A tyrosine on a helix of 4a-hydroxytetrahydrobiopterin dehydratase, from Pseudoteredinibacter isoporae, marked one end of the target site for a 66-residue minibinder. The binding effects and structures described here came from computation, not measurement.

Target sequence: MSDRQMPAHDAFLFPAETLPLPVLKPYQSDEQAIAPDLVESQLLERGLSATGWQLLATAGEPLEIVRSYAFDRYLAGVSFVHCVAAAAEAVDHHPEIKLAYRRVELRWSTHFVKGIHRNDLDMAKYSDELFNALSHRSTS

Starting binder: NDDDDRVRLRVRIRRNDGDGDGDGGGDEQTFEVTIPKRHLWLFLAYLGSQAAPPNSTVTVTFLPRQ

Computed backbone of the complex, before any changes:
Amino acid sequence: MSDRQMPAHDAFLFPAETLPLPVLKPYQSDEQAIAPDLVESQLLERGLSATGWQLLATAGEPLEIVRSYAFDRYLAGVSFVHCVAAAAEAVDHHPEIKLAYRRVELRWSTHFVKGIHRNDLDMAKYSDELFNALSHRSTS
Amino acid sequence: NDDDDRVRLRVRIRRNDGDGDGDGGGDEQTFEVTIPKRHLWLFLAYLGSQAAPPNSTVTVTFLPRQ
């Protein structure tokens, strides 16, 4: 009878029966990053280019993929960040998050391969679907 | 376990003071914090109150558990 509780980390995880978390692939010892030349075609094939994901190359840093999301209210952005963070904890793969007023920027990359991995693409897709799901809730 | 129920974060707050007289660098604070996961929403909301638009950005990096 104690299934209801104040917000624990699980209370902010978006329901998996509605939006399933990605199943991320474990890394093998010889795991490789996606070749930089192929990242843009992978973004396109997965529909991520269409939603605004781009390759980010910063001197001296591994490659990342990046997208900004815009919100009507600051706390809508905070709610999105919270759900992303909960998902990241659940799958043990974390983005960099830049929160500025009514915009959130997410960057995904994989340290193990020092670049972009399929897991980053899966999490980017999940992030987009989460954004869409939260937008539908706010319009109801 | 309570240790598994926490997150480690690096927070960077960069303020663009826009004074025109400076060397072009804004104020920047960086700190690390470990908080219970259930406090994450309130902490992020608090950080937003510190990022006065349009002159501030907040970057949150989730750190590996140790």

From that tyrosine, Tyr74, the target's helix ran past Val78, Val81 and His82 to Glu89, beside a strand spanning Glu96 to Ala100. The binder laid its first helix against this helix and paired its third strand with this strand. Each trial altered the running best, initially the starting design.

In the first trial, arginine in place of Gly48 compromised predicted affinity for the target. This glycine, in the binder's helix, had made a backbone hydrogen bond to the target's Tyr74. The variant could not be placed reliably; a long, charged side chain may have been hard to accommodate in the starting interface.

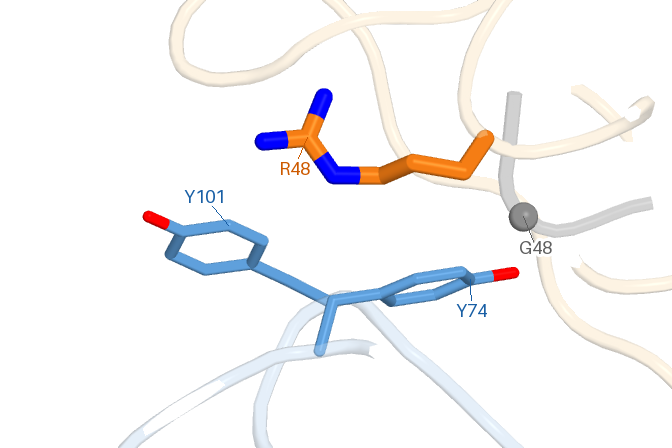
Arginine in place of Gly48 near the target's Tyr74 and Tyr101, with the old side chain gray, the new one orange and target residues blue. These views use one predicted model apiece and draw its polar contacts as dashes; a bond that most other predictions lack is treated as absent in the text.

According to the prediction, serine in place of Val58 made the binder no better or worse at holding the target. This strand position kept its backbone hydrogen bond with the target's Leu99, and the serine hydroxyl added a bond to the same backbone. Elsewhere, the binder's Lys37 lost its salt bridge to the target's Glu89, possibly offsetting any benefit.

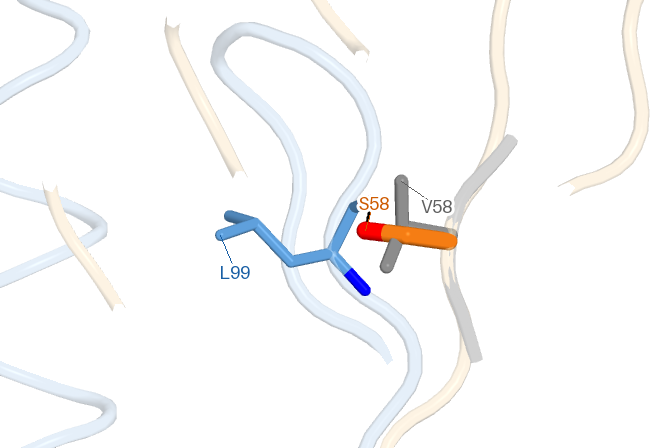
Serine in place of Val58, with the target's Leu99.

What phenylalanine in place of Pro53 and asparagine in place of Val60 did together was reduce predicted binding. The loop proline had rested on the target's Tyr101, and the valine had paired with the backbone of its Ile97. No dependable arrangement emerged for the variant. Asparagine suits strands less well than valine, but either substitution could have been responsible.

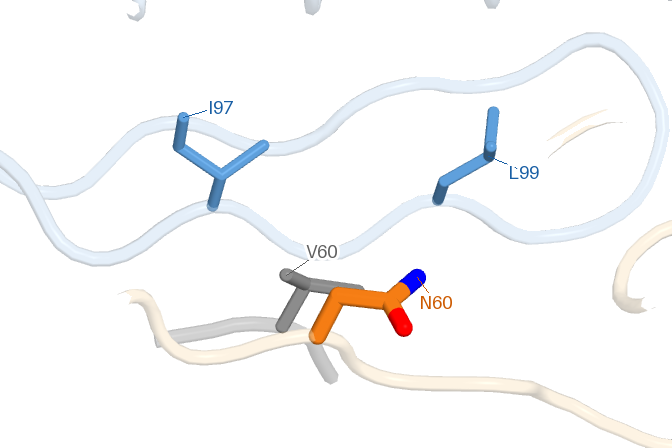
Asparagine in place of Val60, with the target's Ile97 and Leu99.

In this binder, glutamate in place of Thr59 did not appreciably alter computed binding. The strand threonine had lain against the target's Glu96. A new negative charge there might have been repelled, yet no penalty appeared, and the modelled complex was too uncertain to show why.

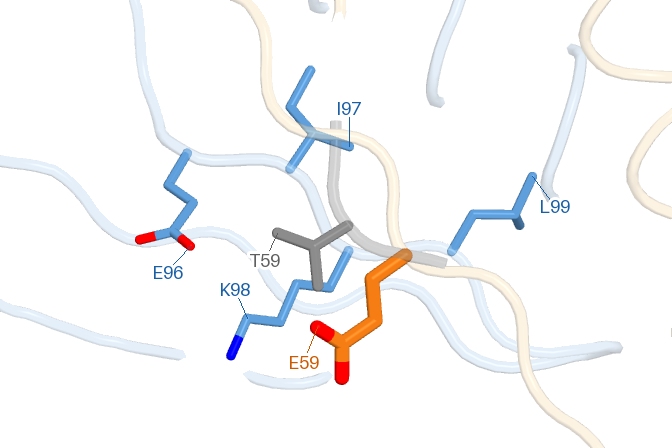
Glutamate in place of Thr59, with the target's Glu96 through Leu99.

The variant with glutamine in place of Arg38 was expected to keep the affinity of the running best. This helix arginine had only grazed the target's Pro7, so its charge probably contributed little, although the glutamine's contacts remained unresolved.

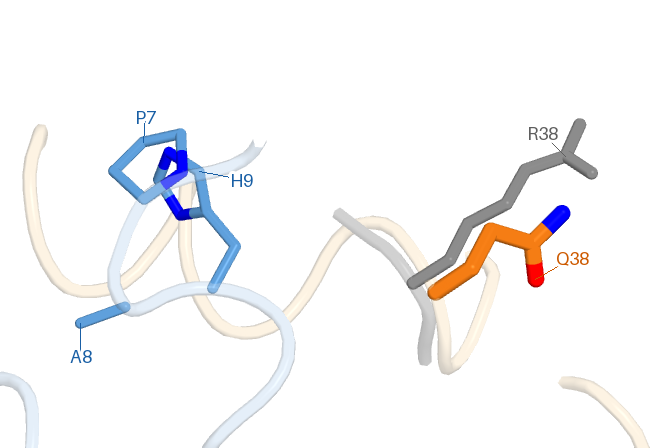
Glutamine in place of Arg38, with the target's Pro7, Ala8 and His9.

With tryptophan in place of Val58, modelled binding was essentially unaltered. Valine had held the target's Leu99 through backbone atoms, which tryptophan could also supply. That might explain the tolerance of so large a ring, though the variant's position on the target was uncertain.

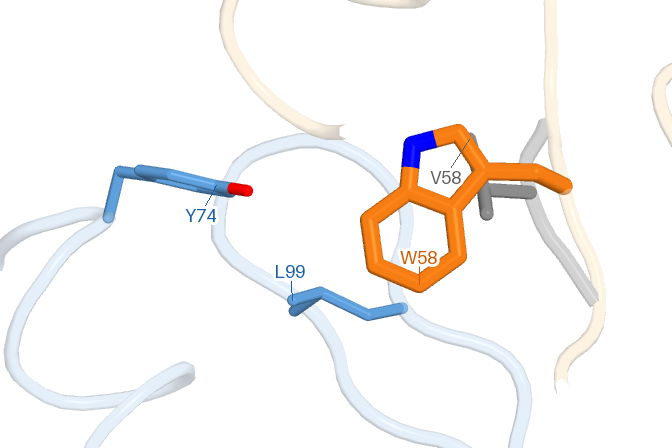
Tryptophan in place of Val58, with the target's Tyr74 and Leu99.

Lysine in place of Arg38 spared predicted affinity. The substitution retained a positive charge at a helix position that had scarcely reached the target's Pro7. It yielded no trustworthy geometry, but the outcome was consistent with a peripheral role.

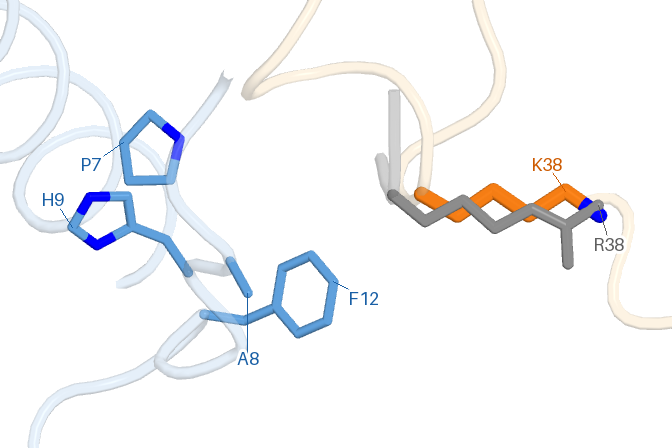
Lysine in place of Arg38, with the target's Pro7, Ala8, His9 and Phe12.

Glutamine in place of Pro53, combined with methionine in place of Val58, made the binder neither better nor worse at holding the target in the prediction. Glutamine only brushed the target's Tyr101, while methionine lost the backbone bond and lay loosely near its Tyr74 and Leu99. New contacts, from the binder's Trp41 to the target's Pro7 and from the binder's Ala52 to Tyr74, may have compensated.

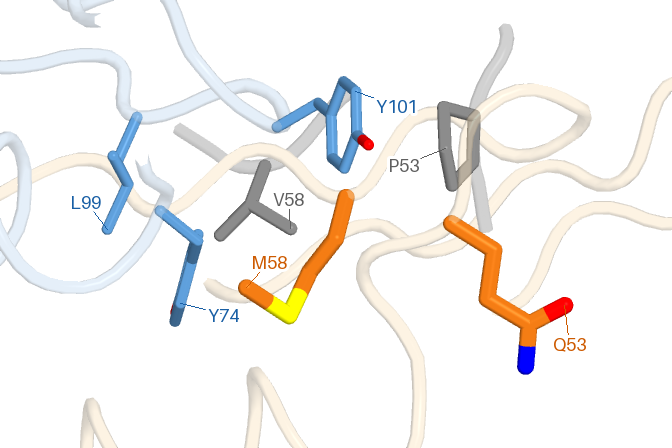
Methionine in place of Val58 and glutamine in place of Pro53, with the target's Tyr74, Leu99 and Tyr101.

The net effect of alanine in place of Gly48 and isoleucine in place of Val58 was to leave computed binding as it was. Alanine traded glycine's hydrogen bond for packing against the target's Tyr74 and Val78, and isoleucine preserved the pairing with its Leu99. The binder's Leu44 gained the target's His82 but lost its bond to Tyr74, while the binder's Trp41 left the target's Leu75 and Val78. Gains and losses apparently balanced.

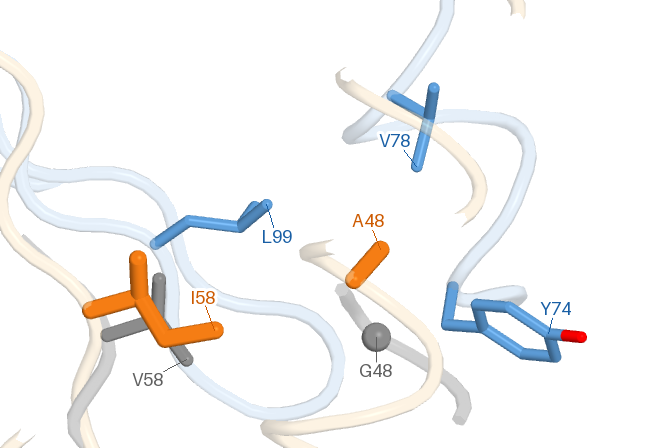
Isoleucine in place of Val58 and alanine in place of Gly48, with the target's Tyr74, Val78 and Leu99.

In this binder, tyrosine in place of Leu44 reduced predicted binding. From the binder's helix, leucine had nestled against the target's Val81 while its backbone bonded to Tyr74. The variant found no reliable placement, and a larger, rigid ring with a polar tip plausibly fitted this nonpolar spot poorly.

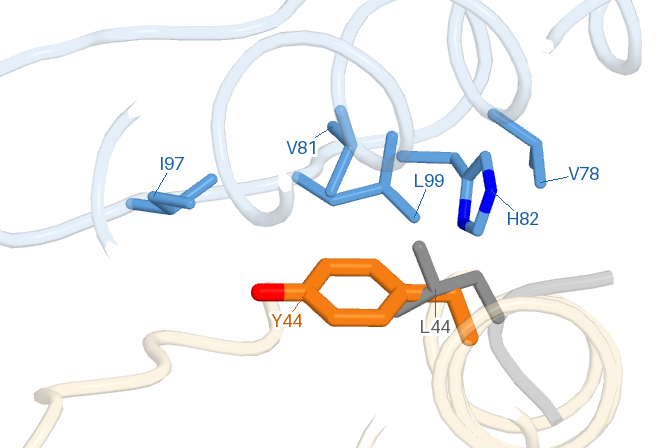
Tyrosine in place of Leu44, with the target's Val78, Val81, His82, Ile97 and Leu99.

The variant carrying arginine in place of Pro53 was predicted to retain the affinity of the running best. Whether arginine took over the loop's contact with the target's Tyr101 could not be determined, but the proline ring itself seemed dispensable.

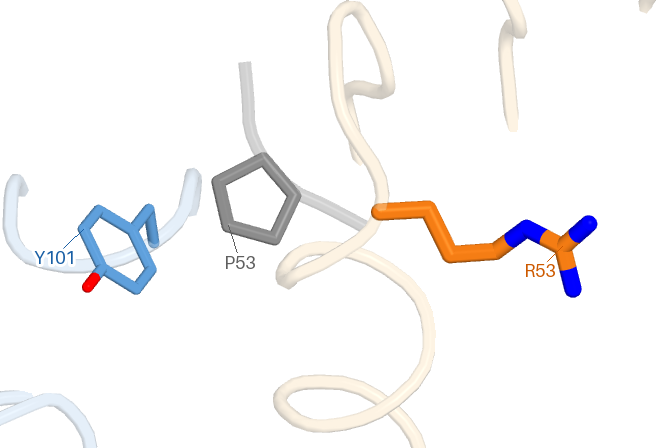
Arginine in place of Pro53 near the target's Tyr101, with the variant laid onto the earlier design's pose.

Following the introduction of alanine in place of Val60 and tyrosine in place of Arg65, modelled binding was reduced. Valine had paired with the target's Ile97, and the loop arginine had formed a salt bridge with its Glu89. Alanine favors strands less and tyrosine lacks the charge, but without a credible structure or separate trials, neither could be singled out.

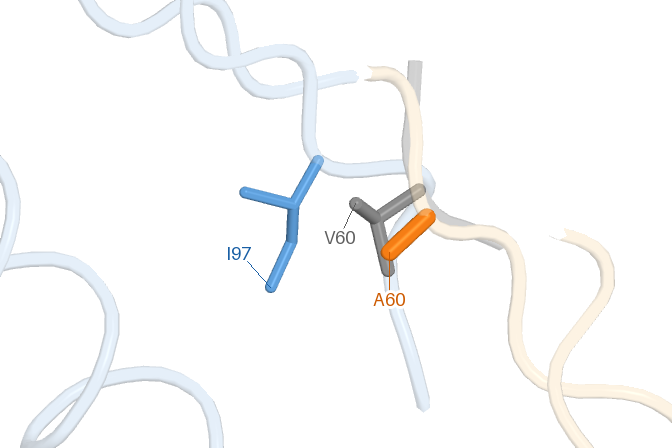
Alanine in place of Val60, with the target's Ile97.

Tyrosine in place of Arg38 spared computed affinity. Where arginine had skimmed the target's Pro7, the ring made no lasting contact, again suggesting a position outside the working interface. The starting design remained the running best.

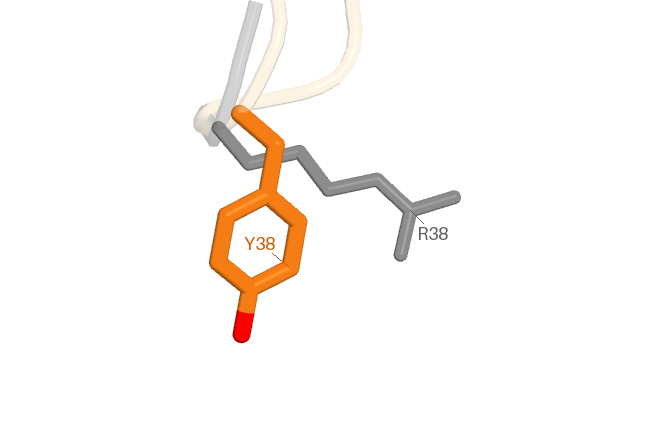
Tyrosine in place of Arg38, with the old binder laid onto the new pose.

According to the prediction, leucine in place of Lys37 made the binder better at holding the target. The helix lysine had leaned on the target's Glu89 and formed a salt bridge with it, whereas leucine settled on the target's Ala86. Exposed salt bridges compete with water, so covering a small nonpolar patch may have been worth more. The substitution was carried forward.

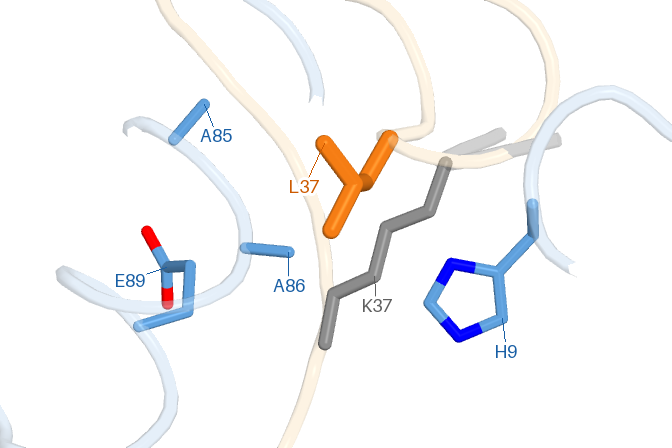
Leucine in place of Lys37, with the target's His9, Ala85, Ala86 and Glu89.

Leucine in place of Ala51 basically left predicted binding as it was. Neither residue at this loop position engaged the target consistently, so the extra nonpolar surface presumably had nothing to cover. Alanine was retained.

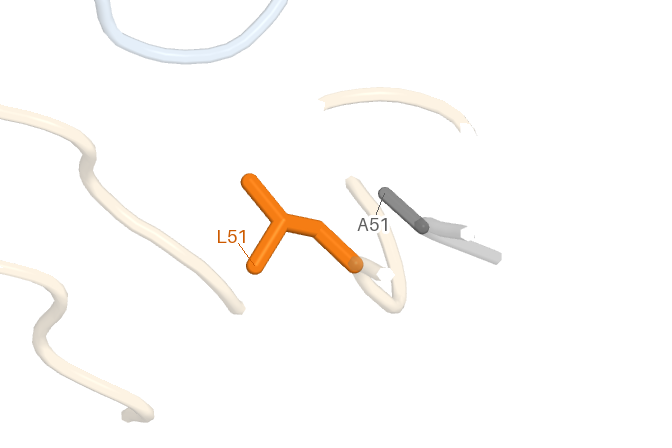
Leucine in place of the binder's Ala51.

In this binder, tyrosine in place of Trp41 together with proline in place of Arg65 boosted computed binding. The helix tryptophan had contacted the target's Phe12, Leu75 and Val78; tyrosine kept Phe12 and Val78 but exchanged Leu75 for Ser79. In the loop, arginine by then only glanced off the target's Glu89 and His94, whereas proline sat against His94. A smaller, hydroxyl-bearing ring may have suited the partly polar surface, and proline may have steadied the loop. Their contributions were not separated, and both entered the running best.

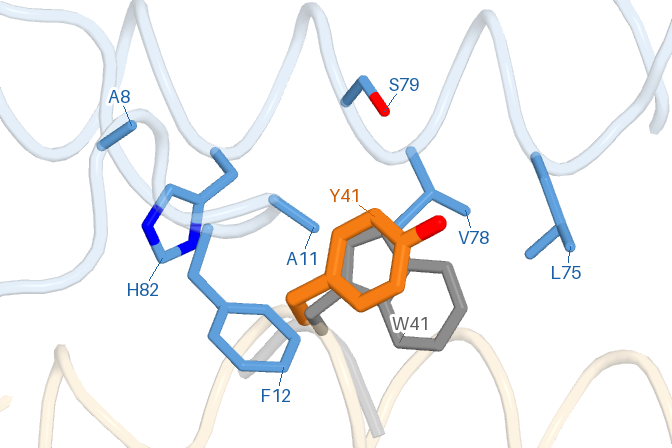
Tyrosine in place of Trp41, with target residues including Phe12, Leu75, Val78 and Ser79.

The variant with isoleucine in place of Phe62 was predicted to gain affinity. Both residues packed against the target's Ile97 and bonded with its backbone, but isoleucine gave up the target's Val81, which the binder's Leu44 took up. The binder's Pro64 also gained the target's His94 and Pro95, although the binder's Leu40 lost the target's His82. A compact, beta-branched residue suits a strand and may have let its neighbors settle closer. Isoleucine was kept.

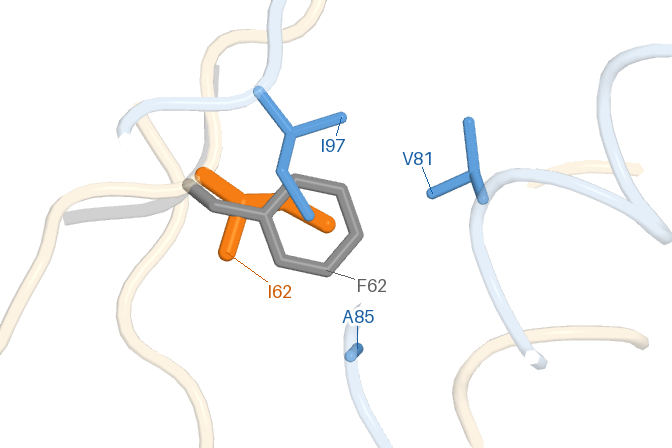
Isoleucine in place of Phe62, with the target's Val81, Ala85 and Ile97.

With asparagine in place of Ala45 and alanine in place of Pro65, predicted binding was reduced. The helix alanine had lightly touched the target's Tyr74, Leu75 and Val78, and asparagine pressed on Leu75. In the loop, the new alanine hardly reached the target's His94, and the binder's Pro64 lost the target's Pro95. Either a polar amide on a nonpolar surface or a looser loop could have explained the decline, and neither substitution was kept.

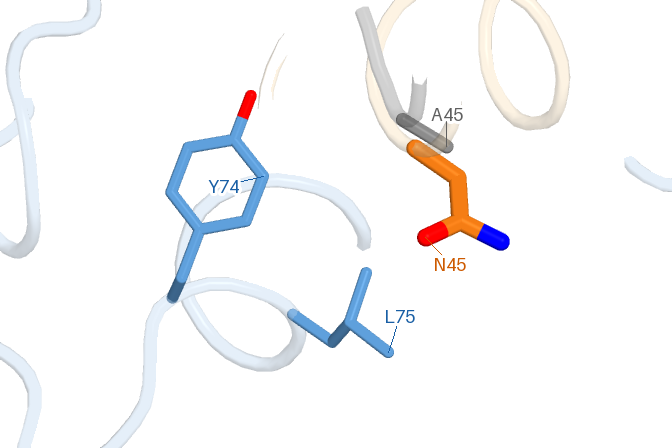
Asparagine in place of Ala45, with the target's Tyr74 and Leu75.

Arginine in place of Gly48, tried again on the running best, spared predicted affinity. Glycine now made only marginal contact with the target's Tyr74, and arginine lay against both that ring and the target's Tyr101. The contrast with the first trial suggested that tolerance depended on the surrounding interface, perhaps because glycine no longer had a hydrogen bond to lose. The substitution was not adopted.

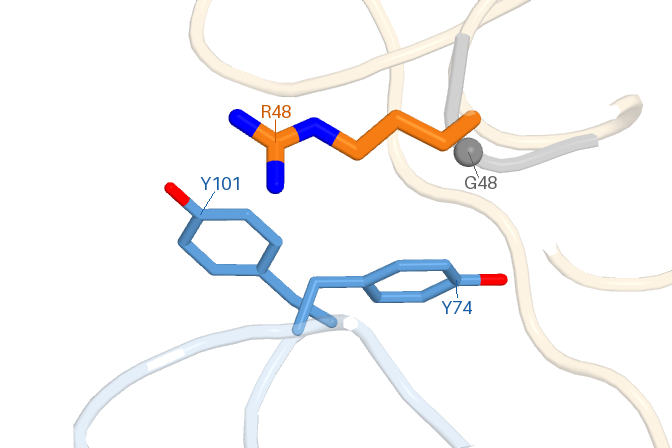
Arginine in place of Gly48, with the target's Tyr74 and Tyr101.

The best design overall carried Leu37, Tyr41, Ile62 and Pro65. It was predicted to bind far better than the starting design, and its interface was modelled with confidence.

Final binder: NDDDDRVRLRVRIRRNDGDGDGDGGGDEQTFEVTIPLRHLYLFLAYLGSQAAPPNSTVTVTILPPQ

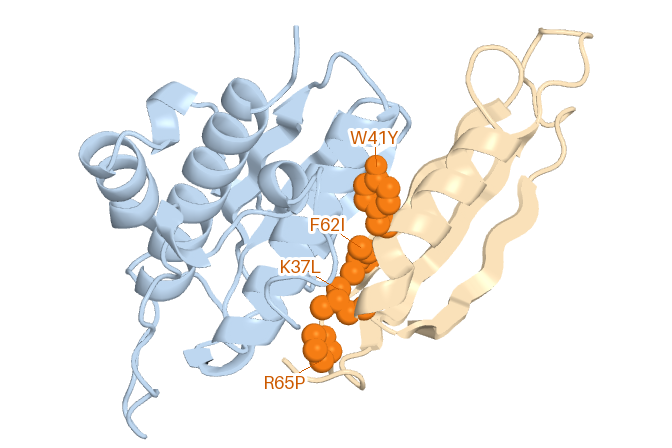
The final complex, with the target pale blue, the binder pale orange and side chains that differ from the start as orange spheres.

The predictions favored a binder that covered the target's helix with largely nonpolar side chains. Leucine at binder position 37 lay over the target's Ala85, Ala86 and Glu89 and was preferred to a salt-bridging lysine. Leucine at 44 met the target's Val78, Val81 and Leu99 and bonded through its backbone to Tyr74, while tyrosine at 41, tested only alongside Pro65, covered the target's Val78 and Ser79.

Along the target's strand, the predictions favored backbone pairing through beta-branched residues. The binder's Val60 paired with the target's Leu99 and its Ile62 with Ile97, a register two residues along from the starting one, and its Thr59 and Thr61 rested on the target's Lys98 and Glu96. Beyond them, binder prolines at 64 and 65 lay against the target's His94.

The substitutions tried at binder positions 38, 51 and 58 offered no predicted gain, and arginine at 48 was at best neutral. The choices to avoid were tyrosine at 44, phenylalanine rather than isoleucine at 62 and, on the weaker evidence of paired substitutions, poorer strand formers at 60 or asparagine at 45 with the loss of Pro65.